The target is a family IA HAD hydrolase from Enterococcaceae.

Target sequence: MKAVIFDMDGVIVDSEPIWIASKQQMLREQGIEVPDAYHHQLFGMTLRTMWTKIQADFNLPLSVDACITRGEAIRQAMRKDLPVKSIPGSITLIQRLFEAGIPLAIASSSSNKDIALAVDALGIRPYFQVLVSGEDCARSKPFPDVFLKAADALGVKPETALVIEDAVNGVKAAKAAGMVCLGFENPAFTKQDLREADGIIRDLSLLTIEQCQQYFGEEQE

Starting minibinder: GVTDDELLDLEAFLHDRFEELVRRSEASEAEKSRARKRRVRIFQRFERAKDRLTQEIKRRLYRAIEAARSPEEHLAAFAEAVEELER

The predicted pose of the binder on its target:
């Protein structure tokens, strides 16, 4: 194992409630209510891909750009009243991997600004050599673009990288990138179908470097 | 004082510039790891003192970091700015 690449939302940052709440507010402004299961179908998408799908699904009169702008304004208002909250065990794991000298990256569907806000609020930016936003990629998860960009920037081969993900589209993206993927069953979210992952983790604080290395065998590198 | 956006931009600049210098360095992986660990300690001091950041210190830090040609020069410039904030 040469590197670890983290998904941000749902692995490092507990941002799911704010994203769901902002989408619900946008849809309620249009007179639409959706079940929680609908939001789970959107995990791992970029903002543009997500709003394109929502606009088509509900025939919204707003342009994709208007949805993105309004959604961001709603989230910014929500964030002014709430601190950035980490997922339990994530910072401990990041620090453990960093102290072992393992290169770290973030590969997230969130914007560059949202990634920067999160890592600076949590004081974790210096642990990561690379931060990649899906907004700088042609295709969103489940396409491998964001993970391949992160591995390339780290200077590691995909087959030597470990991805930690909590979403079905993120697991698919990591596997399409040719990477080892650990699926995190996040207690704060509805259970995702992570069966395509190479392993399942339920407590990030308990993940050891030895356990990570076992997925690569003795002939890796 | 500086704005929250200016602080965000500064922290991104410091991070990206340091990682570029380390990536281009001919240092061993052990030396690179030590440099990254030293940077974490300086960054933690900065986070505790960053509310004292002024436009003047910010501008001087940007110039010193742009001039830095090695991870060691970067860390020295960053540490000096943090020491000034801590006074």
């Amino acid at each position: 194992m040469k590197a670890v690449i983290f998904d941000m939302d749902g692995v490092i940052v507990d941002s799911e409630p704010i994203w769901i709440a902002s989408k619900q507010q946008m849809l309620r402004e249009q007179g639409i209510e959706v079940p929680d299961a609908y939001h789970h179908q959107l995990f791992g998408m970029t903002l543009r891909t997500m709003w394109t799908k929502i606009q088509a699904d509900f025939n919204l009169p707003l342009s994709v750009d208007a949805c993105i702008t309004r959604g961001e304004a709603i989230r910014q208002a929500m964030r002014k009243d709430l601190p950035v909250k980490s997922i339990p065990g994530s910072i401990t794991l990041i620090q453990r991997l960093f102290e072992a000298g393992i290169p770290l990256a973030i590969a997230s569907s969130s914007s560059n600004k949202d990634i920067a806000l999160a890592v600076d609020a949590l004081g974790i930016r210096p642990y990561f050599q690379v931060l990649v936003s899906g907004e700088d990629c042609a295709r969103s998860k489940p396409f491998p673009d964001v993970f391949l960009k992160a591995a390339d920037a780290l200077g590691v081969k995909p087959e030597t990288a470990l991805v930690i993900e909590d979403a079905v589209n993120g697991v698919k993206a990591a596997k399409a990138a040719g990477m080892v993927c650990l699926g995190f069953e996040n207690p704060a979210f509805t259970k995702q179908d992570l069966r395509e992952a190479d392993g399942i983790i339920r407590d990030l604080s308990l993940l050891t470097i030895e356990q990570c290395q076992q997925y690569f065998g003795e002939e890796q590198e | 004082g500086v704005t929250d956006d200016e602080l965000l931009d500064l922290e991104a600049f410091l991070h990206d510039r340091f990682e570029e210098l380390v990536r281009r360095s001919e240092a061993s992986e052990a030396e690179k790891s030590r440099a990254r660990k030293r940077r974490v300690r300086i960054f933690q001091r900065f986070e505790r003192a960053k509310d004292r950041l002024t436009q003047e210190i910010k501008r001087r830090l940007y110039r010193a970091i742009e001039a830095a040609r090695s991870p060691e020069e970067h860390l020295a410039a960053f540490a000096e700015a943090v020491e000034e904030l801590e006074r």

All structures and binding effects described here are computed predictions, not measurements.

Round 1. How would binding shift if the binder took on S to N at position 33 and Q to H at position 44? Both sit in helix 2, where S33 grazes target G101 and Q44 grazes target Y127.

Prediction: It would probably strengthen. N33 remains peripheral, while H44 rests against target Y127 and hydrogen-bonds to the G123 backbone, making it the likelier contributor, though neither change is tested alone. This variant becomes the parent, the best design so far, on which further changes are made.

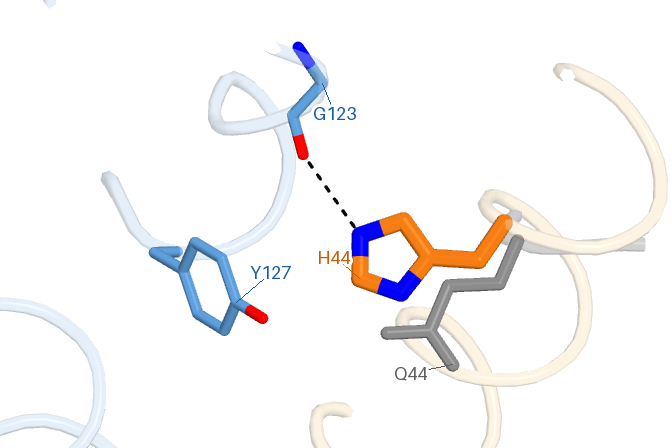
Q to H at position 44 beside target G123 and Y127, with the old side chain gray, the new one orange and target residues blue. Throughout, dashed lines are the polar contacts of just the one model drawn; the description keeps to bonds found in a majority of the models.

Round 2. What do L to A at position 8 and A to I at position 12 do to predicted affinity? In helix 1, L8 lies against target A116, L117 and D120, and A12 skims target R125.

Prediction: They lower it sharply, and the parent stays. No reliable bound arrangement emerges. Alanine may give up nonpolar contact, or isoleucine may crowd the interface.

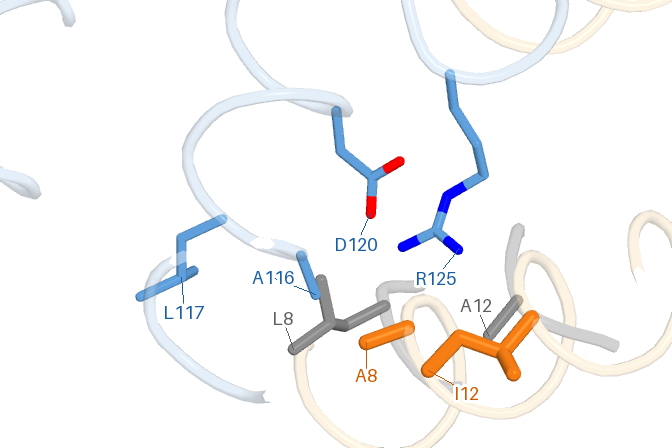
L to A at position 8 and A to I at position 12, with target A116, L117, D120 and R125.

Round 3. In which direction do L to M at position 8 and R to M at position 39 shift affinity? L8 covers target A116, L117 and D120, while R39 in helix 2 just reaches target P126.

Prediction: Downward; affinity likely drops steeply. M8 touches target K113, A116 and L117, M39 finds no lasting partner, and binder F43 leaves target G123. Both helices may sit less snugly, but the two effects cannot be separated.

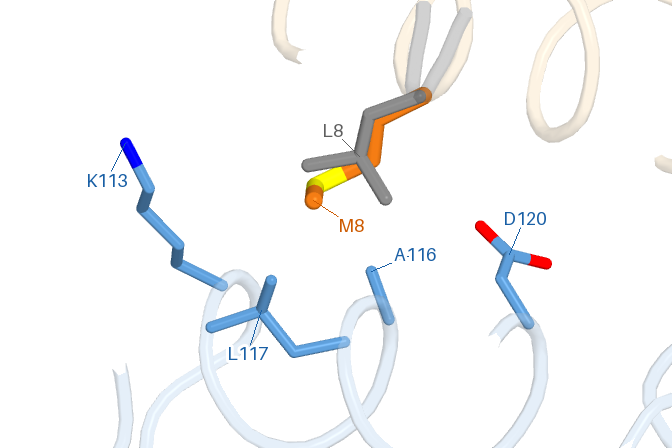
L to M at position 8, with target K113, A116, L117 and D120.

Round 4. How would binding shift with L to R at position 8 alone? The parent's leucine contacts target A116, L117 and D120.

Prediction: It would likely weaken. R8 keeps only target L117 and forms no salt bridge with D120, suggesting that this patch prefers nonpolar packing to a charged group.

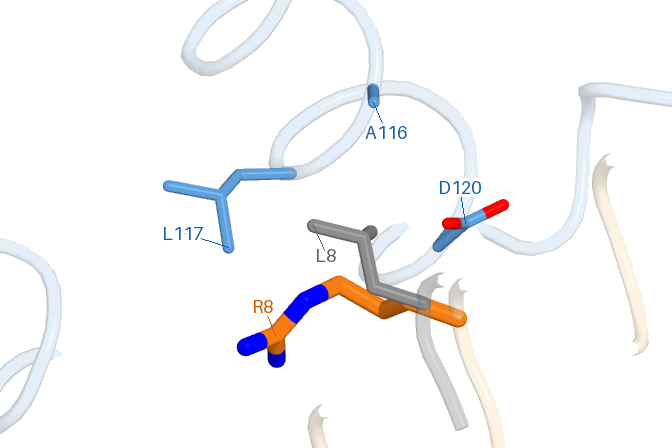
L to R at position 8, with target A116, L117 and D120.

Round 5. What does R to Y at position 36 do to predicted affinity? This helix 2 arginine leans on target F98 and Q129.

Prediction: It lowers it greatly. Y36 keeps both partners, while binder L8 loses target D120 and binder D5 gains a salt bridge to target K113. These contacts do not explain so large a drop.

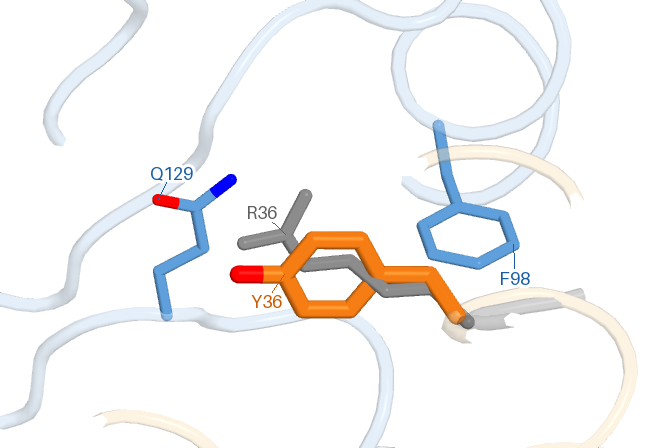
R to Y at position 36, with target F98 and Q129.

Round 6. Which way does affinity move with E to Q at position 19 and R to S at position 36? E19 in helix 1 touches target Q129, and R36 touches target F98 and Q129.

Prediction: Downward; affinity likely falls. Q19 still meets target Q129, but S36 reaches only F98. Serine may be too short to replace arginine, though neither change is isolated.

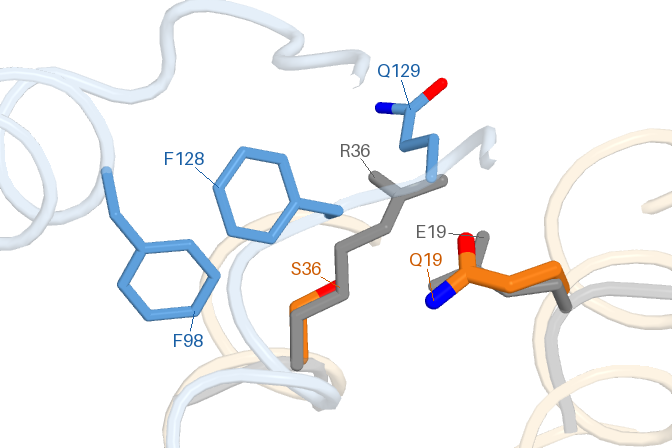
E to Q at position 19 and R to S at position 36, with target F98, F128 and Q129.

Round 7. How would binding respond to E to T at position 19 and H to W at position 44? E19 contacts target Q129, while H44 meets target Y127 and bonds to the G123 backbone.

Prediction: It would likely weaken severely. T19 keeps its partner, but W44 merely rests on target G123, and binder E11 loses its packing with target D120. Giving up histidine's hydrogen bond and ring contact is a plausible cause.

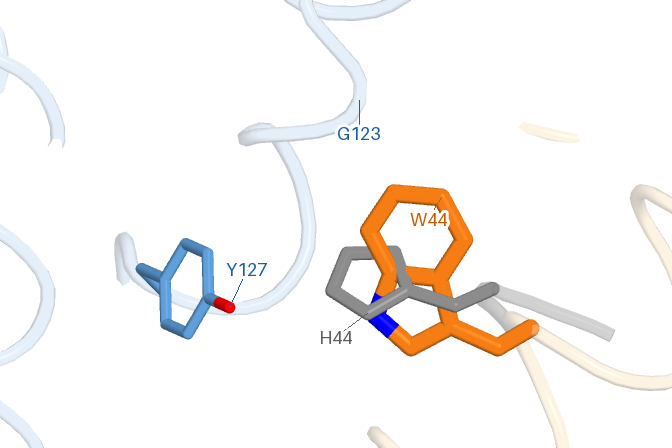
H to W at position 44, with target G123 and Y127.

Round 8. What do H to Y at position 15 and R to L at position 36 do to predicted affinity? H15 in helix 1 lies against target R125 and hydrogen-bonds to the F128 backbone. R36 contacts target F98 and Q129.

Prediction: They lower it greatly, and the binder cannot be placed with confidence. Tyrosine may be too long to reproduce histidine's bond, though losing the arginine could matter as much.

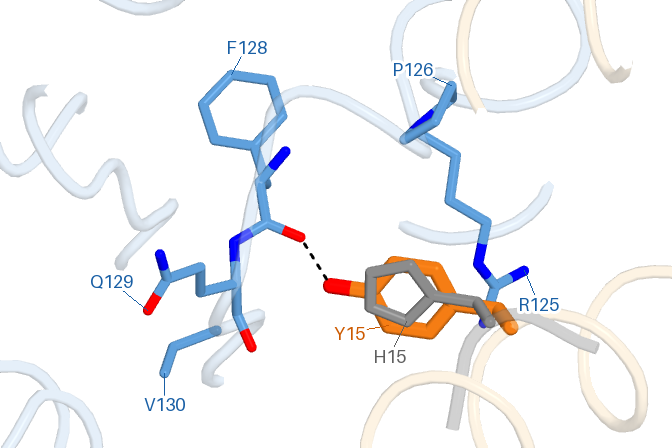
H to Y at position 15, with target R125, P126, F128, Q129 and V130.

Round 9. In which direction do E to Q at position 19 and F to W at position 43 shift affinity? E19 touches target Q129, and F43 in helix 2 covers target G123 and P126.

Prediction: Upward; affinity likely rises, and both changes join the parent. Q19 adds a hydrogen bond to the target F128 backbone, and W43 lies across target R125 and P126. Binder R39 now presses on target P126 and bonds to its backbone, while binder R36 leaves target Q129. The broader ring and the new bonds may all contribute.

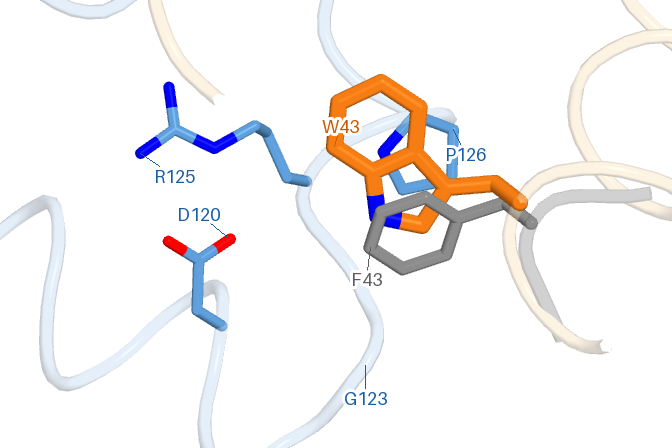
F to W at position 43, with target D120, G123, R125 and P126.

Round 10. How would binding shift with K to R at position 37 and V to L at position 40? In helix 2, K37 touches target F98 and holds E99 through a salt bridge and a backbone hydrogen bond. V40 nestles among target F98, P126 and Y127.

Prediction: It would likely weaken, so the parent stays. L40 keeps valine's partners, but R37 retains only target F98. Positive charge alone apparently does not secure target E99, and leucine's extra bulk may interfere.

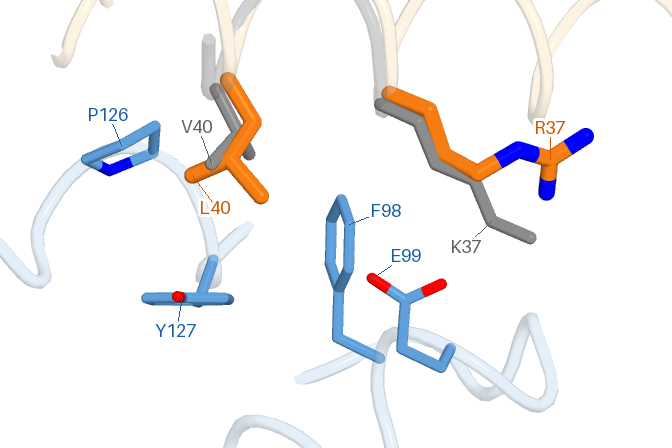
K to R at position 37 and V to L at position 40, with target F98, E99, P126 and Y127.

Round 11. What do R to I at position 36 and E to M at position 47 do to predicted affinity? R36 rests on target F98, while E47 in helix 2 sits near the similarly charged target D120.

Prediction: They lower it sharply, leaving no dependable model of the complex. Any relief of repulsion seems outweighed, perhaps by the loss of arginine's long, flexible chain.

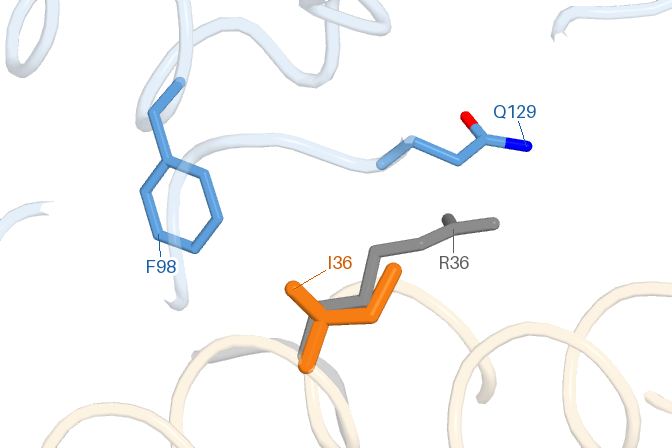
R to I at position 36, with target F98 and Q129.

Round 12. Which way does affinity move with E to N at position 11 and H to R at position 15? E11 in helix 1 touches target D120 despite their like charges. H15 contacts target R125 and bonds to the F128 backbone.

Prediction: Downward; affinity likely drops steeply, and the binder's placement is uncertain. Arginine could forfeit the backbone bond and repel target R125, though N11 may share the blame.

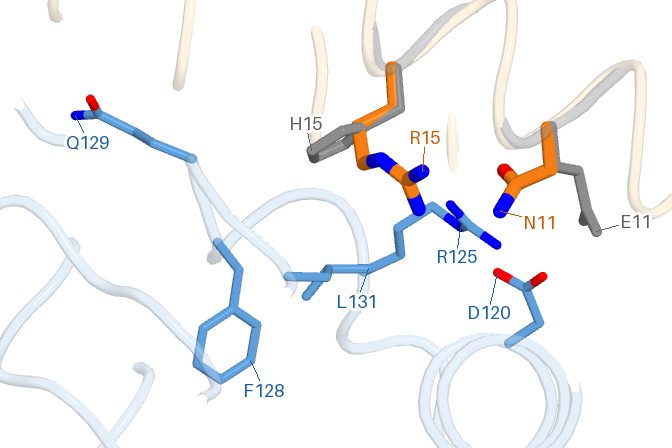
E to N at position 11 and H to R at position 15, overlaid on the parent's pose, with target D120, R125, F128, Q129 and L131.

Round 13. How would binding respond to D to Q at position 5 and L to D at position 8? In helix 1, D5 forms a salt bridge with target K113, and L8 covers target A116 and L117.

Prediction: It would likely weaken. Q5 only brushes target K113, and D8 abandons the nonpolar patch while bringing negative charge near target D120. Lost attraction and added repulsion probably combine.

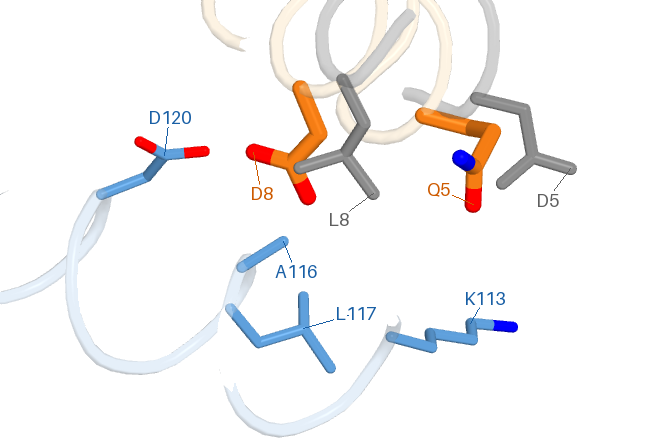
D to Q at position 5 and L to D at position 8, with target K113, A116, L117 and D120.

Round 14. What do L to R at position 8 and R to A at position 36 do to predicted affinity? L8 meets target A116 and L117, and R36 meets target F98.

Prediction: They lower it greatly. A36 still touches target F98, but R8 loses its packing and approaches the positive target K113, which may repel it. Binder E11 also slips off target D120, and binder Q19 loses its bond to target F128.

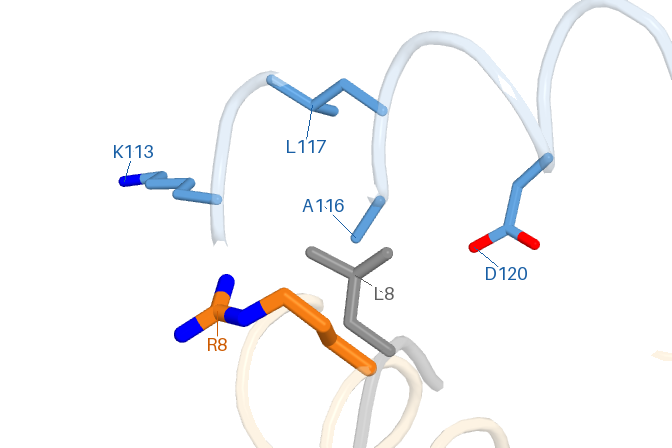
L to R at position 8, with target K113, A116, L117 and D120.

Round 15. In which direction does E to N at position 47 shift affinity? The glutamate lies near the negative charge of target D120.

Prediction: Neither direction; affinity is likely about unchanged, and the parent stays. N47 hydrogen-bonds to the target D120 backbone, and binder H15 and W43 gain contacts. However, binder L8, E11 and H15 lose packing with target A116, D120 and R125, respectively, which may cancel the gains.

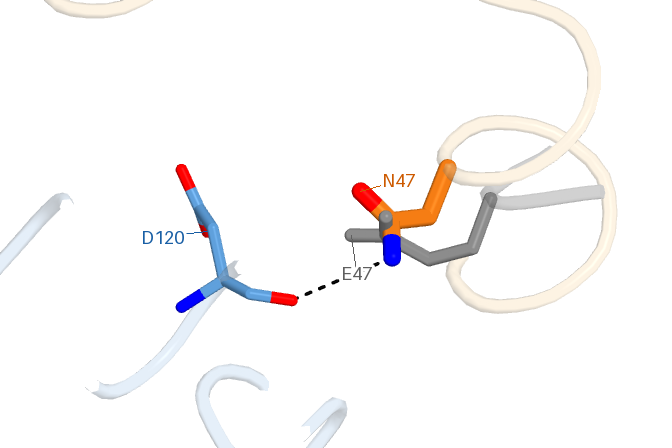
E to N at position 47, with target D120.

Round 16. How would binding shift with R to F at position 39? R39 lies against target P126 and hydrogen-bonds to its backbone.

Prediction: It would probably strengthen, and the change joins the parent. F39 rests on target P126 without the bond. Binder H15 gains a bond to the target R125 backbone, while binder Q19 loses its bond to target F128. Aromatic rings stack well on proline, which may explain the gain.

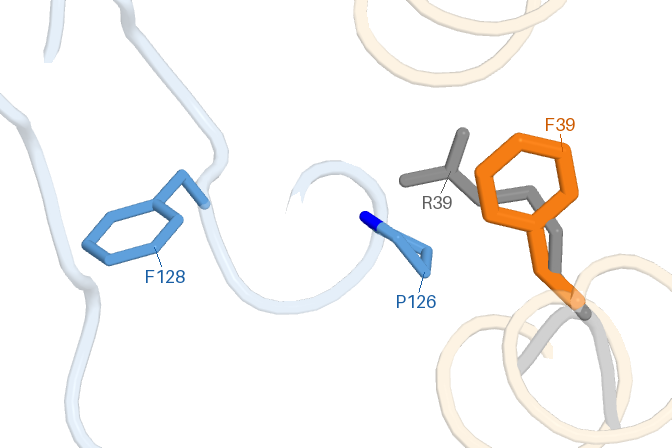
R to F at position 39, with target P126 and F128.

Round 17. What does V to F at position 40 do to predicted affinity? V40 sits among target F98, P126 and Y127.

Prediction: It lowers it sharply. F40 keeps those neighbors, but binder R36 and K37 lose packing with target F98 and E99, respectively. The larger side chain probably props this part of helix 2 away.

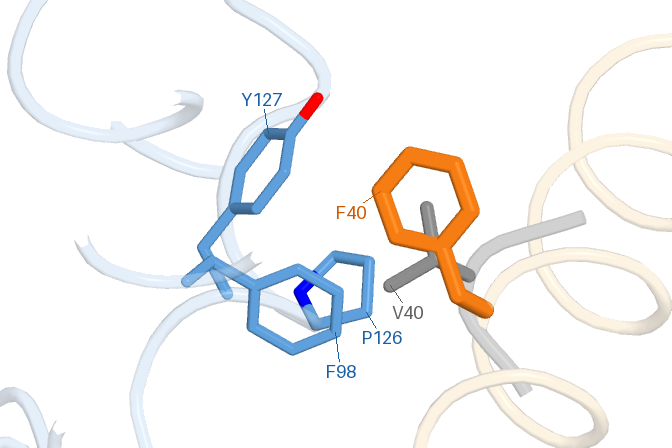
V to F at position 40, with target F98, P126 and Y127.

Round 18. Which way does affinity move with H to V at position 15 and W to L at position 43? H15 touches target R125 and bonds to the R125 and F128 backbones. W43 spans target R125 and P126.

Prediction: Downward; affinity likely drops steeply. V15 touches target R125 without either bond, L43 keeps only target P126, and binder L8 leaves its patch. New polar contacts from binder D16, Q19 and R36 apparently cannot compensate.

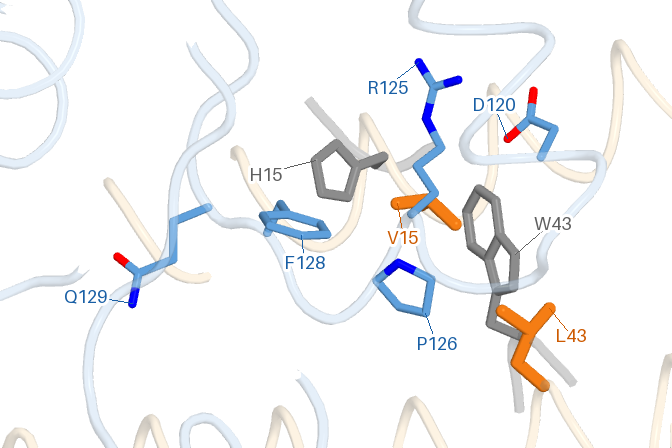
H to V at position 15 and W to L at position 43, with target D120, R125, P126, F128 and Q129.

The best design is that of round 16, predicted to bind far better than the start. It carries E to Q at position 19, S to N at position 33, R to F at position 39, F to W at position 43 and Q to H at position 44.

Final sequence: GVTDDELLDLEAFLHDRFQELVRRSEASEAEKNRARKRFVRIWHRFERAKDRLTQEIKRRLYRAIEAARSPEEHLAAFAEAVEELER

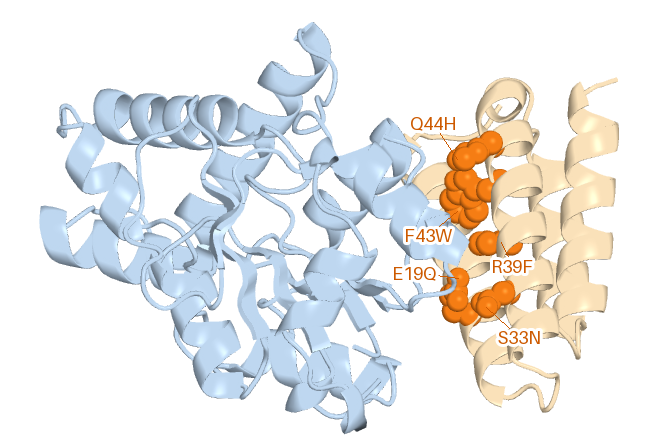
The whole final complex, with the target pale blue, the binder pale orange and side chains that differ from the start as orange spheres.

On binder helix 1, the predictions favor leucine at position 8 against target A116 and L117, and histidine at 15 bonding to the target R125 and F128 backbones. Aspartate at 5 and glutamine at 19 appear to support these by meeting target K113 and Q129.

On helix 2, they favor aromatic rings at 39 and 43 around target P126, a compact valine at 40, and histidine at 44 for target G123 and Y127. Arginine at 36 and lysine at 37 suit target F98 and E99.

The predictions argue most directly against charge at binder position 8, bulk at 40 and replacing R36. They also discourage replacing H15 or H44, though that evidence comes only from paired changes.